User: The target is a glyoxalase-like domain-containing protein.

Target sequence: MHRSRVSTVLIDVPREQASRSAQFWAGALGVRADSPPGEPQYVTLHGALPGLVTAVQALEEGEARYHLDIETDDVDAEVERLVGLGAVEESSWQGCRTLRVPGGQLVCVIPLHSDPDEFAARATSWP

Starting nanobody, numbered sequentially along the chain: QVQLVESGGGLVQPGGSLRLSCAASGFSLSRYWMYWVRQAPGKGPEWLSHMSPAGDIIKYTDSVKGRFTISRDNAKNTLYLQMNSLKPDDTAVYYCVAVKGRFSDDYYWGQGTQVTVSS

Modelled complex:
């Protein structure tokens, strides 16, 4: 038994475009934007999507894309569950497990990072 | 009310050591992301280190890695920064900072404690 939720929408861009992209999205969505301390690869777009973290992520390599993060209290169990539904694990990157789902999109499975009360209120329990 | 109170600052010679404390009240620091940040005269805030609520994720900025150690005592609800091999460039006001979520912006700041490294 474990719990999971979609916690984060990532706007992934090449590193050289990250500042310009973050400025665009902050303006387009009318929100305040800044980085978590010590993590300049992220620019958080505060309040852009209620109940979700929305952030621009600077990629070291690869093409611009969007992906979702799934936050869970048991990363191994959640990866196993999603693989059982047809996802394929591609890599482990920066402590997260990256899956490609049917349809070709990416999902990262990550450990808990949000307010524990928010996670508990929004997460789904799995057998 | 959430409060953070730093202590342990002072005057120290180059090469010396200090241990900073950050006493938290009004919340359990095991439910918060905890940070050490410093601000030197005439400069912006500089992130030094942080620790996740579970204590399993710890990071340091390059300039202090190997010299500074973040730790905590949950029973005392207190965060620590052990500072060794201090240099004049480490002179700053040191702050303890807390936030509920890694990407949240509702930071709670302590009042700061002065560290001066000088002959």
């Amino acid at each position: 038994m474990h719990r999971s939720r979609v916690s984060t929408v990532l706007i992934d861009v090449p590193r050289e475009q990250a500042s310009r992209s973050a400025q665009f999205w902050a303006g387009a969505l009318g929100v305040r934007a800044d980085s978590p301390p010590g993590e300049p690869q992220y620019v958080t777009l505060h309040g852009a999507l209620p109940g979700l973290v929305t952030a621009v992520q600077a990629l070291e390599e690869g093409e611009a894309r969007y992906h979702l993060d799934i936050e869970t209290d048991d990363v191994d169990a959640e990866v196993e569950r999603l693989v059982g539904l047809g996802a394929v694990e591609e890599s482990s990157w920066q402590g997260c497990r990256t899956l490609r789902v049917p349809g070709g999109q990416l999902v990262c499975v990550i450990p808990l990072h949000s307010d524990p009360d928010e996670f508990a209120a929004r997460a789904t329990s799995w057998p | 009310q959430v409060q953070l109170v730093e202590s342990g600052g002072g005057l120290v010679q180059p090469g010396g050591s200090l241990r900073l404390s950050c006493a938290a009240s009004g919340f359990s620091l095991s439910r918060y992301w905890m940070y050490w940040v410093r601000q030197a005269p005439g400069k912006g805030p500089e992130w030094l280190s942080h620790m996740s609520p579970a204590g399993d994720i710890i990071k340091y900025t390059d300039s202090v890695k190997g010299r500074f150690t973040i730790s905590r005592d949950n029973a005392k609800n207190t965060l620590y920064l052990q500072m060794n091999s201090l240099k004049p460039d480490d002179t700053a006001v040191y702050y303890c900072v807390a936030v509920k979520g890694r990407f949240s912006d509702d930071y709670y700041w302590g009042q700061g404690t002065q560290v001066t490294v000088s002959s």

All structures and effects are computed rather than measured, with each effect drawn from a comparison of predicted interfaces.

What does the replacement F103Y do in the binder's CDR3 loop?

Model: It comes out behind in the prediction. Phe103 rests against the target's Pro36, Tyr42, Val53 and His113. Tyrosine loses the Tyr42 contact, suggesting that its extra hydroxyl fits poorly here, although binder Pro53 now reaches target Pro116. The starting sequence remains the working design.

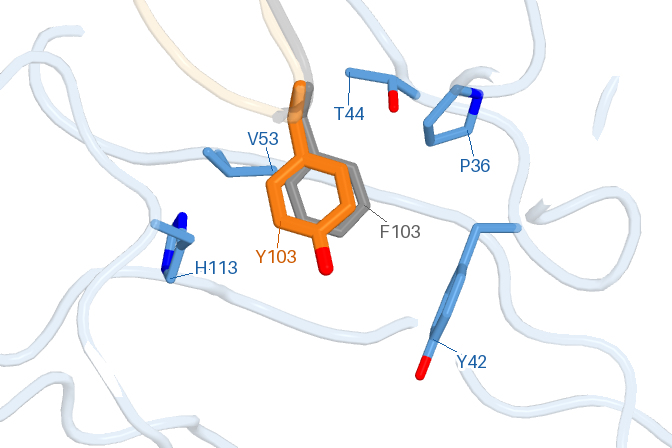
F103Y near target Pro36, Tyr42, Val53 and His113, with the old side chain gray, the new one orange and target residues blue. Dashes in these pictures mark polar contacts in a single prediction; the description keeps to bonds found in a majority of the models.

User: What about R31S, F103H and Y107G together?

Model: This variant is predicted to bind better and becomes the working design. His103 keeps the packing against target Pro36, Tyr42 and Val53, leaves His113 and hydrogen-bonds to Thr44, as a small polar ring can. Ser31 in CDR1 gives up a salt bridge to target Asp117, and Gly107 in CDR3 no longer reaches target Pro37.

Elsewhere, binder His50 engages target Gly38 and Glu39, while binder Lys100 and Arg102 lose their salt bridges to target Asp115 and Glu39, respectively. No single replacement can take the credit.

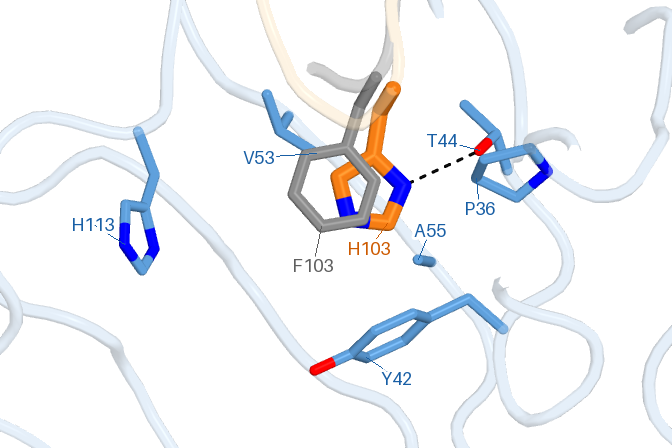
F103H among target Pro36, Tyr42, Thr44, Val53 and His113.

User: What if S31R restores the original arginine?

Model: That is expected to reduce affinity, so Ser31 stays. Arginine lies against target Pro116, which serine only grazes, and binder Arg102 regains its salt bridge to target Glu39. However, binder Asp56 loses a hydrogen bond to target His113, and binder Lys100 loses a salt bridge to target Asp117. Those losses may outweigh the gains.

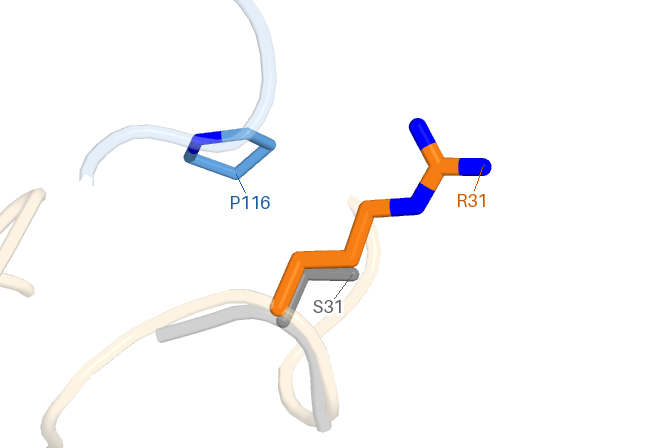
S31R beside target Pro116.

User: How does W33K in CDR1 fare?

Model: It comes out far behind in the prediction, and Trp33 is kept. The tryptophan lies against target His113 and hydrogen-bonds to its backbone. With lysine, the binder cannot be placed reliably on the target. A flexible, charged chain probably cannot stand in for a broad ring that carries its own hydrogen-bond donor.

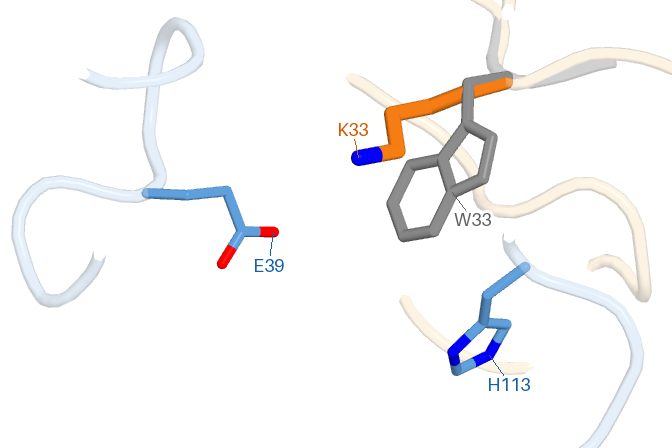
W33K laid onto the earlier design's pose, near target Glu39 and His113.

User: And R102I in CDR3?

Model: Predicted binding is much worse. Binder Arg102 contacts target Glu39 and Tyr42, hydrogen-bonds to Tyr42 and pairs its backbone with that of target His113. The isoleucine variant has no dependable binding arrangement, perhaps because a short, branched, nonpolar side chain cannot span this site. Arg102 stays.

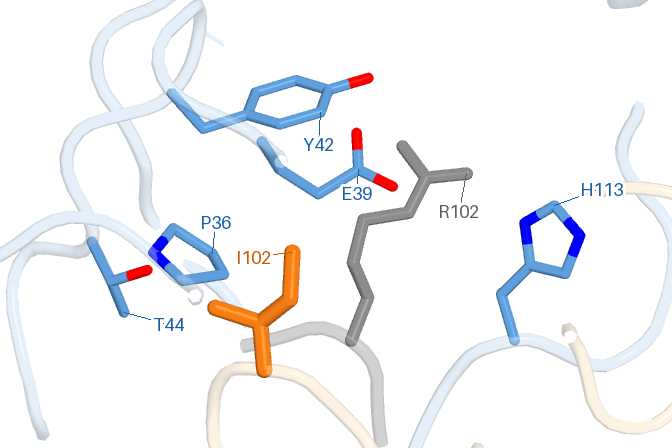
R102I laid onto the earlier design's pose, near target Glu39, Tyr42 and His113.

User: What happens with S31R, A54G and H103F combined?

Model: They are expected to reduce affinity sharply, and none is kept. Arg31 meets target Pro116, but Gly54 in CDR2 loses alanine's contact with target Pro111. Phe103 keeps histidine's packing partners and adds target His113, yet cannot hydrogen-bond to Thr44.

Hydrogen bonds from binder Asp56 to target His113 and from binder Arg102 to target Tyr42 also disappear, though Arg102 gains a salt bridge to Glu39. The loss cannot be assigned to one replacement.

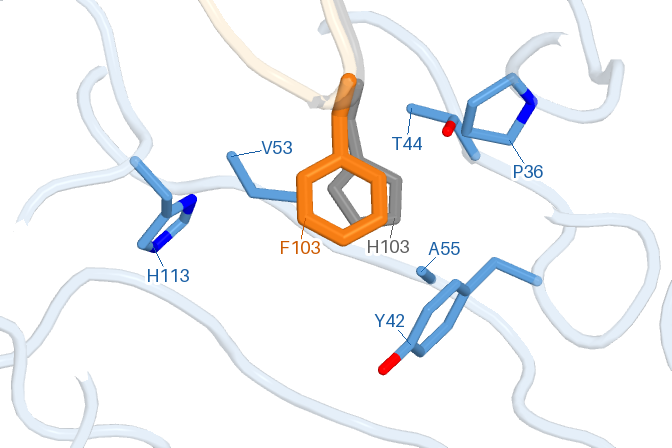
H103F among target Pro36, Tyr42, Thr44, Val53 and His113.

User: What does R102S do?

Model: This variant falls far behind in the prediction, with no trustworthy placement on the target. Serine is polar, but probably too short to cover target Glu39 and Tyr42 as arginine does. Although it could in principle keep the backbone bond to target His113, that possibility seems insufficient. The working design retains Arg102.

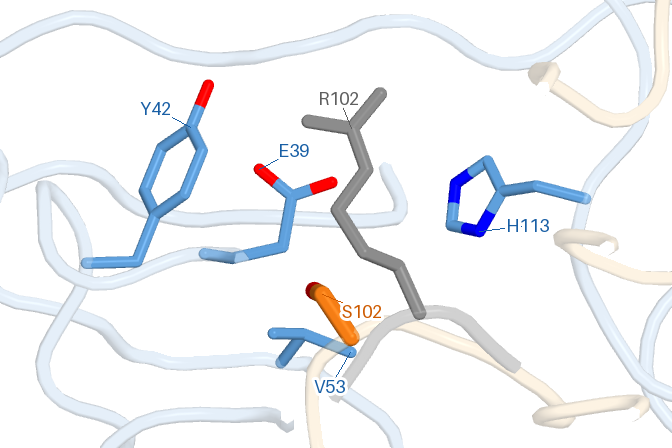
R102S near target Glu39, Tyr42, Val53 and His113.

User: How about A54V in CDR2?

Model: It is expected to enhance affinity, and Val54 joins the working design. Both alanine and valine touch target Pro111, and the larger nonpolar side chain may cover the proline ring more fully. Binder Arg102 also shifts from simple contact with target Glu39 to a salt bridge, which could contribute.

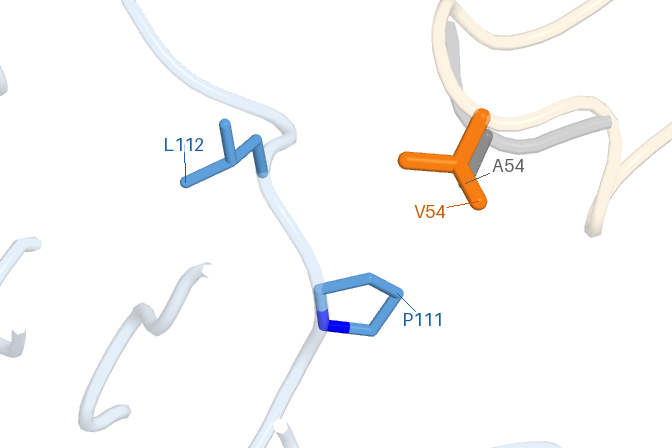
A54V beside target Pro111 and Leu112.

User: What follows from D105N in CDR3?

Model: Predicted binding is about the same, so Asp105 stays. Aspartate forms a salt bridge with target Arg32 and rests against His46, whereas neutral asparagine only brushes target Arg32, Asp34 and His46. The bridge may be worth little overall, perhaps because the nearby Asp34 repels a negative charge.

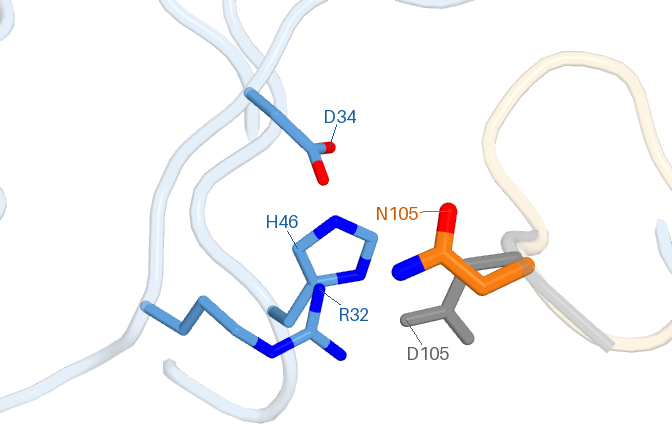
D105N near target Arg32, Asp34 and His46.

User: What about W33F, Y35W and R102K at once?

Model: The combination is predicted to bind far worse and is dropped. It yields no reliable complex, even though each replacement stays within its chemical family. Phenylalanine lacks the donor that Trp33 offers the backbone of target His113, tryptophan adds bulk where Tyr35 meets target Pro37, and lysine lacks the flat charged group that Arg102 presents to target Glu39 and Tyr42. Any of these could matter.

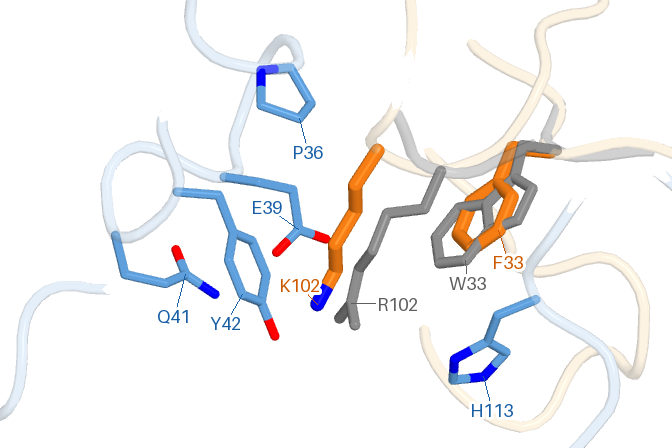
R102K and W33F laid onto the earlier design's pose, near target Glu39, Tyr42 and His113.

User: What if G107Y restores the original tyrosine?

Model: That comes out ahead in the prediction and is carried forward. Glycine has no lasting contact with the target, while Tyr107 lies against target Pro37, a common pairing of aromatic ring and proline. This suggests that the earlier triple replacement containing Y107G gained despite removing the tyrosine.

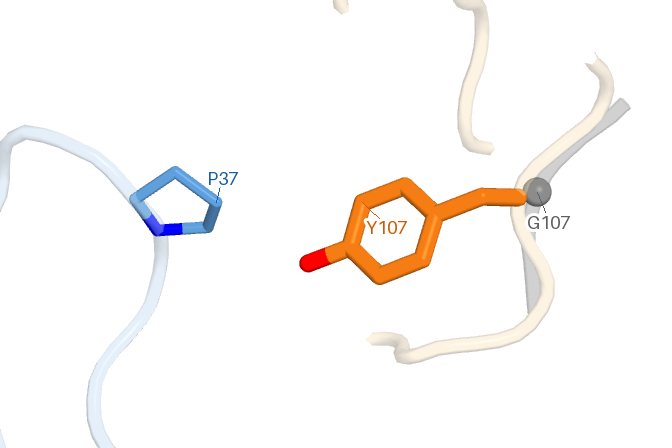
G107Y beside target Pro37.

User: How do Y35H, P53E and Y107W fare together?

Model: A large drop in affinity is expected, so the working design is unchanged. Binder Tyr35 and Tyr107 both contact target Pro37, and binder Pro53 skims target Leu112. The variant cannot be positioned with confidence. Changing both rings around Pro37 may spoil the fit, or the new charge may be unwelcome, but these effects cannot be separated.

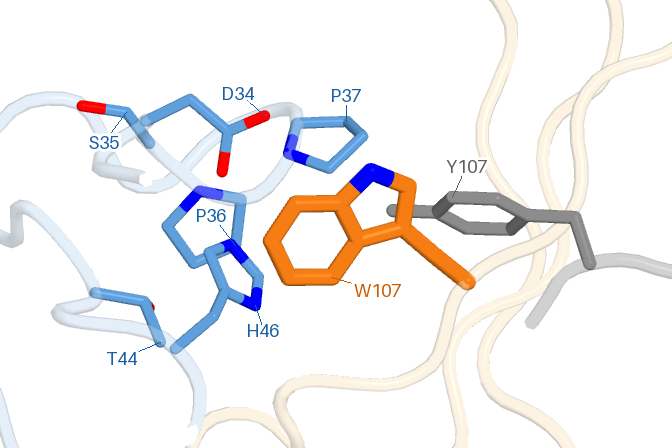
Y107W near target Asp34, Pro36, Pro37 and His46.

User: And P53Y alone, in CDR2?

Model: It comes out roughly level in the prediction, and Pro53 stays. Where proline hardly reaches target Leu112, tyrosine contacts Leu112, His113, Ser114 and Pro116 and hydrogen-bonds to the backbones of His113 and Ser114. Binder Val54, Asp56 and Arg102 gain contacts too. The contacts do not explain why no benefit follows.

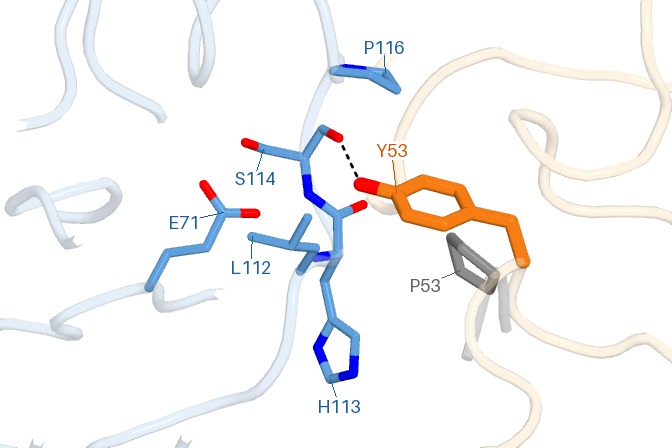
P53Y near target Leu112, His113, Ser114 and Pro116.

User: What does S31R do now that Val54 and Tyr107 are present?

Model: Here it is predicted to bind much worse, so Ser31 is retained. Arginine forms a salt bridge with target Asp117, and binder His103 picks up target Pro36. However, binder Val54 loses target Pro111, and binder Arg102 loses its packing against target Tyr42. As before, accommodating the long side chain seems to disturb more useful contacts elsewhere.

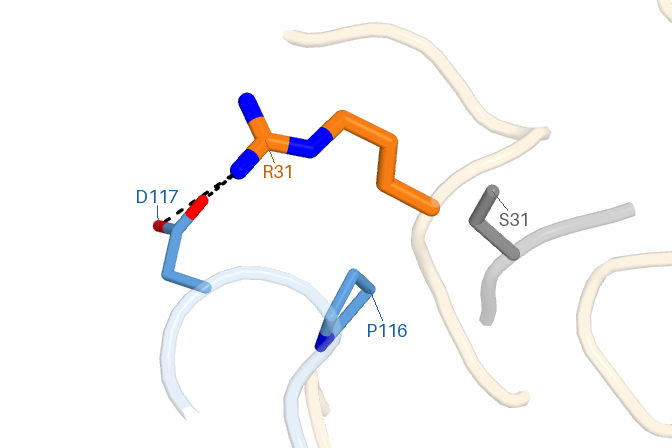
S31R beside target Pro116 and Asp117.

User: What is the effect of H103T?

Model: The variant lands far behind in the prediction and is set aside. His103 sits against target Tyr42, Thr44 and Val53 and hydrogen-bonds to Thr44. With threonine, no convincing complex emerges. Threonine can also form hydrogen bonds, so the reach and shape of the ring probably matter as well.

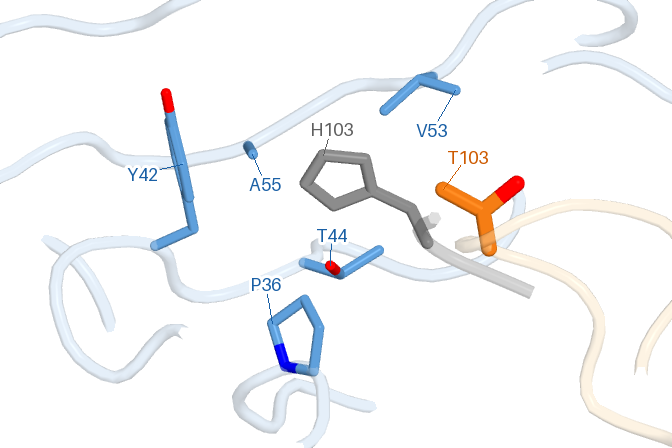
H103T among target Pro36, Tyr42, Thr44 and Val53.

User: What about S31N, P53L and R102F together?

Model: Expected affinity is essentially unchanged, and the working design stays as it is. Asn31, like serine, only grazes target Pro116, while Leu53 reaches target His113 and Pro116. Phe102 loses arginine's salt bridge and side-chain hydrogen bond, but lies against target Pro36, Glu39, Tyr42 and His113 and preserves the backbone bond to His113.

A large, flat group may therefore matter more than charge at binder position 102, although the accompanying replacements could be masking a cost.

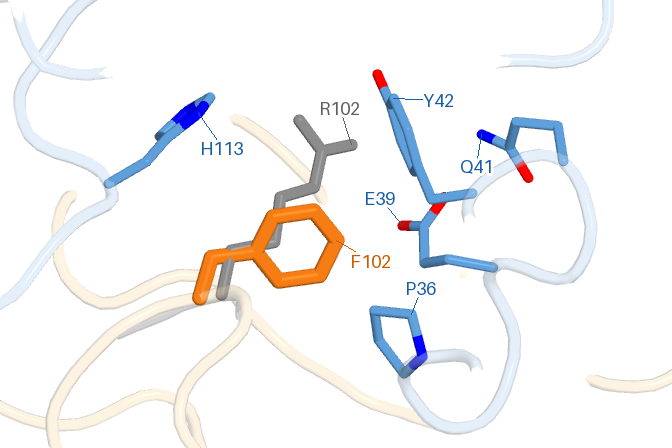
R102F near target Pro36, Glu39, Tyr42 and His113.

User: How does H103Y fare?

Model: It is expected to reduce affinity greatly, so His103 is kept. Tyrosine contacts target Pro36, Tyr42, Thr44 and Val53, but the hydrogen bond to Thr44 is gone. Its longer ring probably puts the polar group in an unsuitable place, consistent with tyrosine also trailing phenylalanine here.

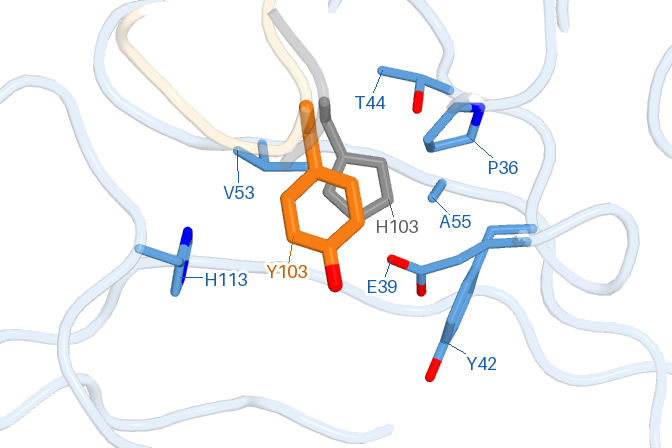
H103Y among target Pro36, Tyr42, Thr44 and Val53.

User: Which design is best overall?

Model: The working design carrying R31S, A54V and F103H, with its original Tyr107 restored, comes out far ahead of the start in the prediction. Its interface is modelled with confidence.

Final sequence: QVQLVESGGGLVQPGGSLRLSCAASGFSLSSYWMYWVRQAPGKGPEWLSHMSPVGDIIKYTDSVKGRFTISRDNAKNTLYLQMNSLKPDDTAVYYCVAVKGRHSDDYYWGQGTQVTVSS

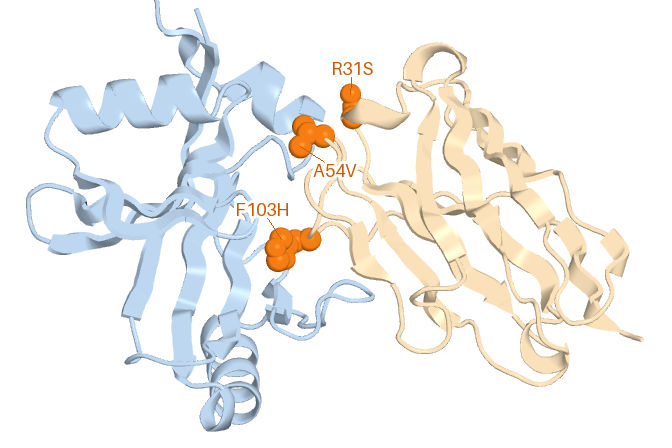
The final complex, with the target pale blue, the binder pale orange and side chains that differ from the start as orange spheres.

User: What does this target want from a binder?

Model: The predictions favor tryptophan at binder position 33, against target His113, and histidine at 103, whose compact ring fits beside target Tyr42 and Val53 while bonding to Thr44. At 102 they favor a large side chain with a flat group, arginine or possibly phenylalanine, across target Glu39 and Tyr42. They also reward covering the target's prolines, with binder Val54 on Pro111 and binder Tyr107 on Pro37.

Binder Tyr35 and Trp47 also meet target Pro37. Around them, binder His50 and Lys59 engage target Glu39, binder Asp56 bonds to target His113, and binder Lys100 pairs with target Asp117, though no variant isolates these roles. Binder positions 53 and 105 appear more tolerant.

The predictions disfavor arginine at binder position 31, lysine at 33, isoleucine or serine at 102, and threonine or tyrosine at 103. They favor preserving the central packing and hydrogen bonds over adding a salt bridge that disturbs them.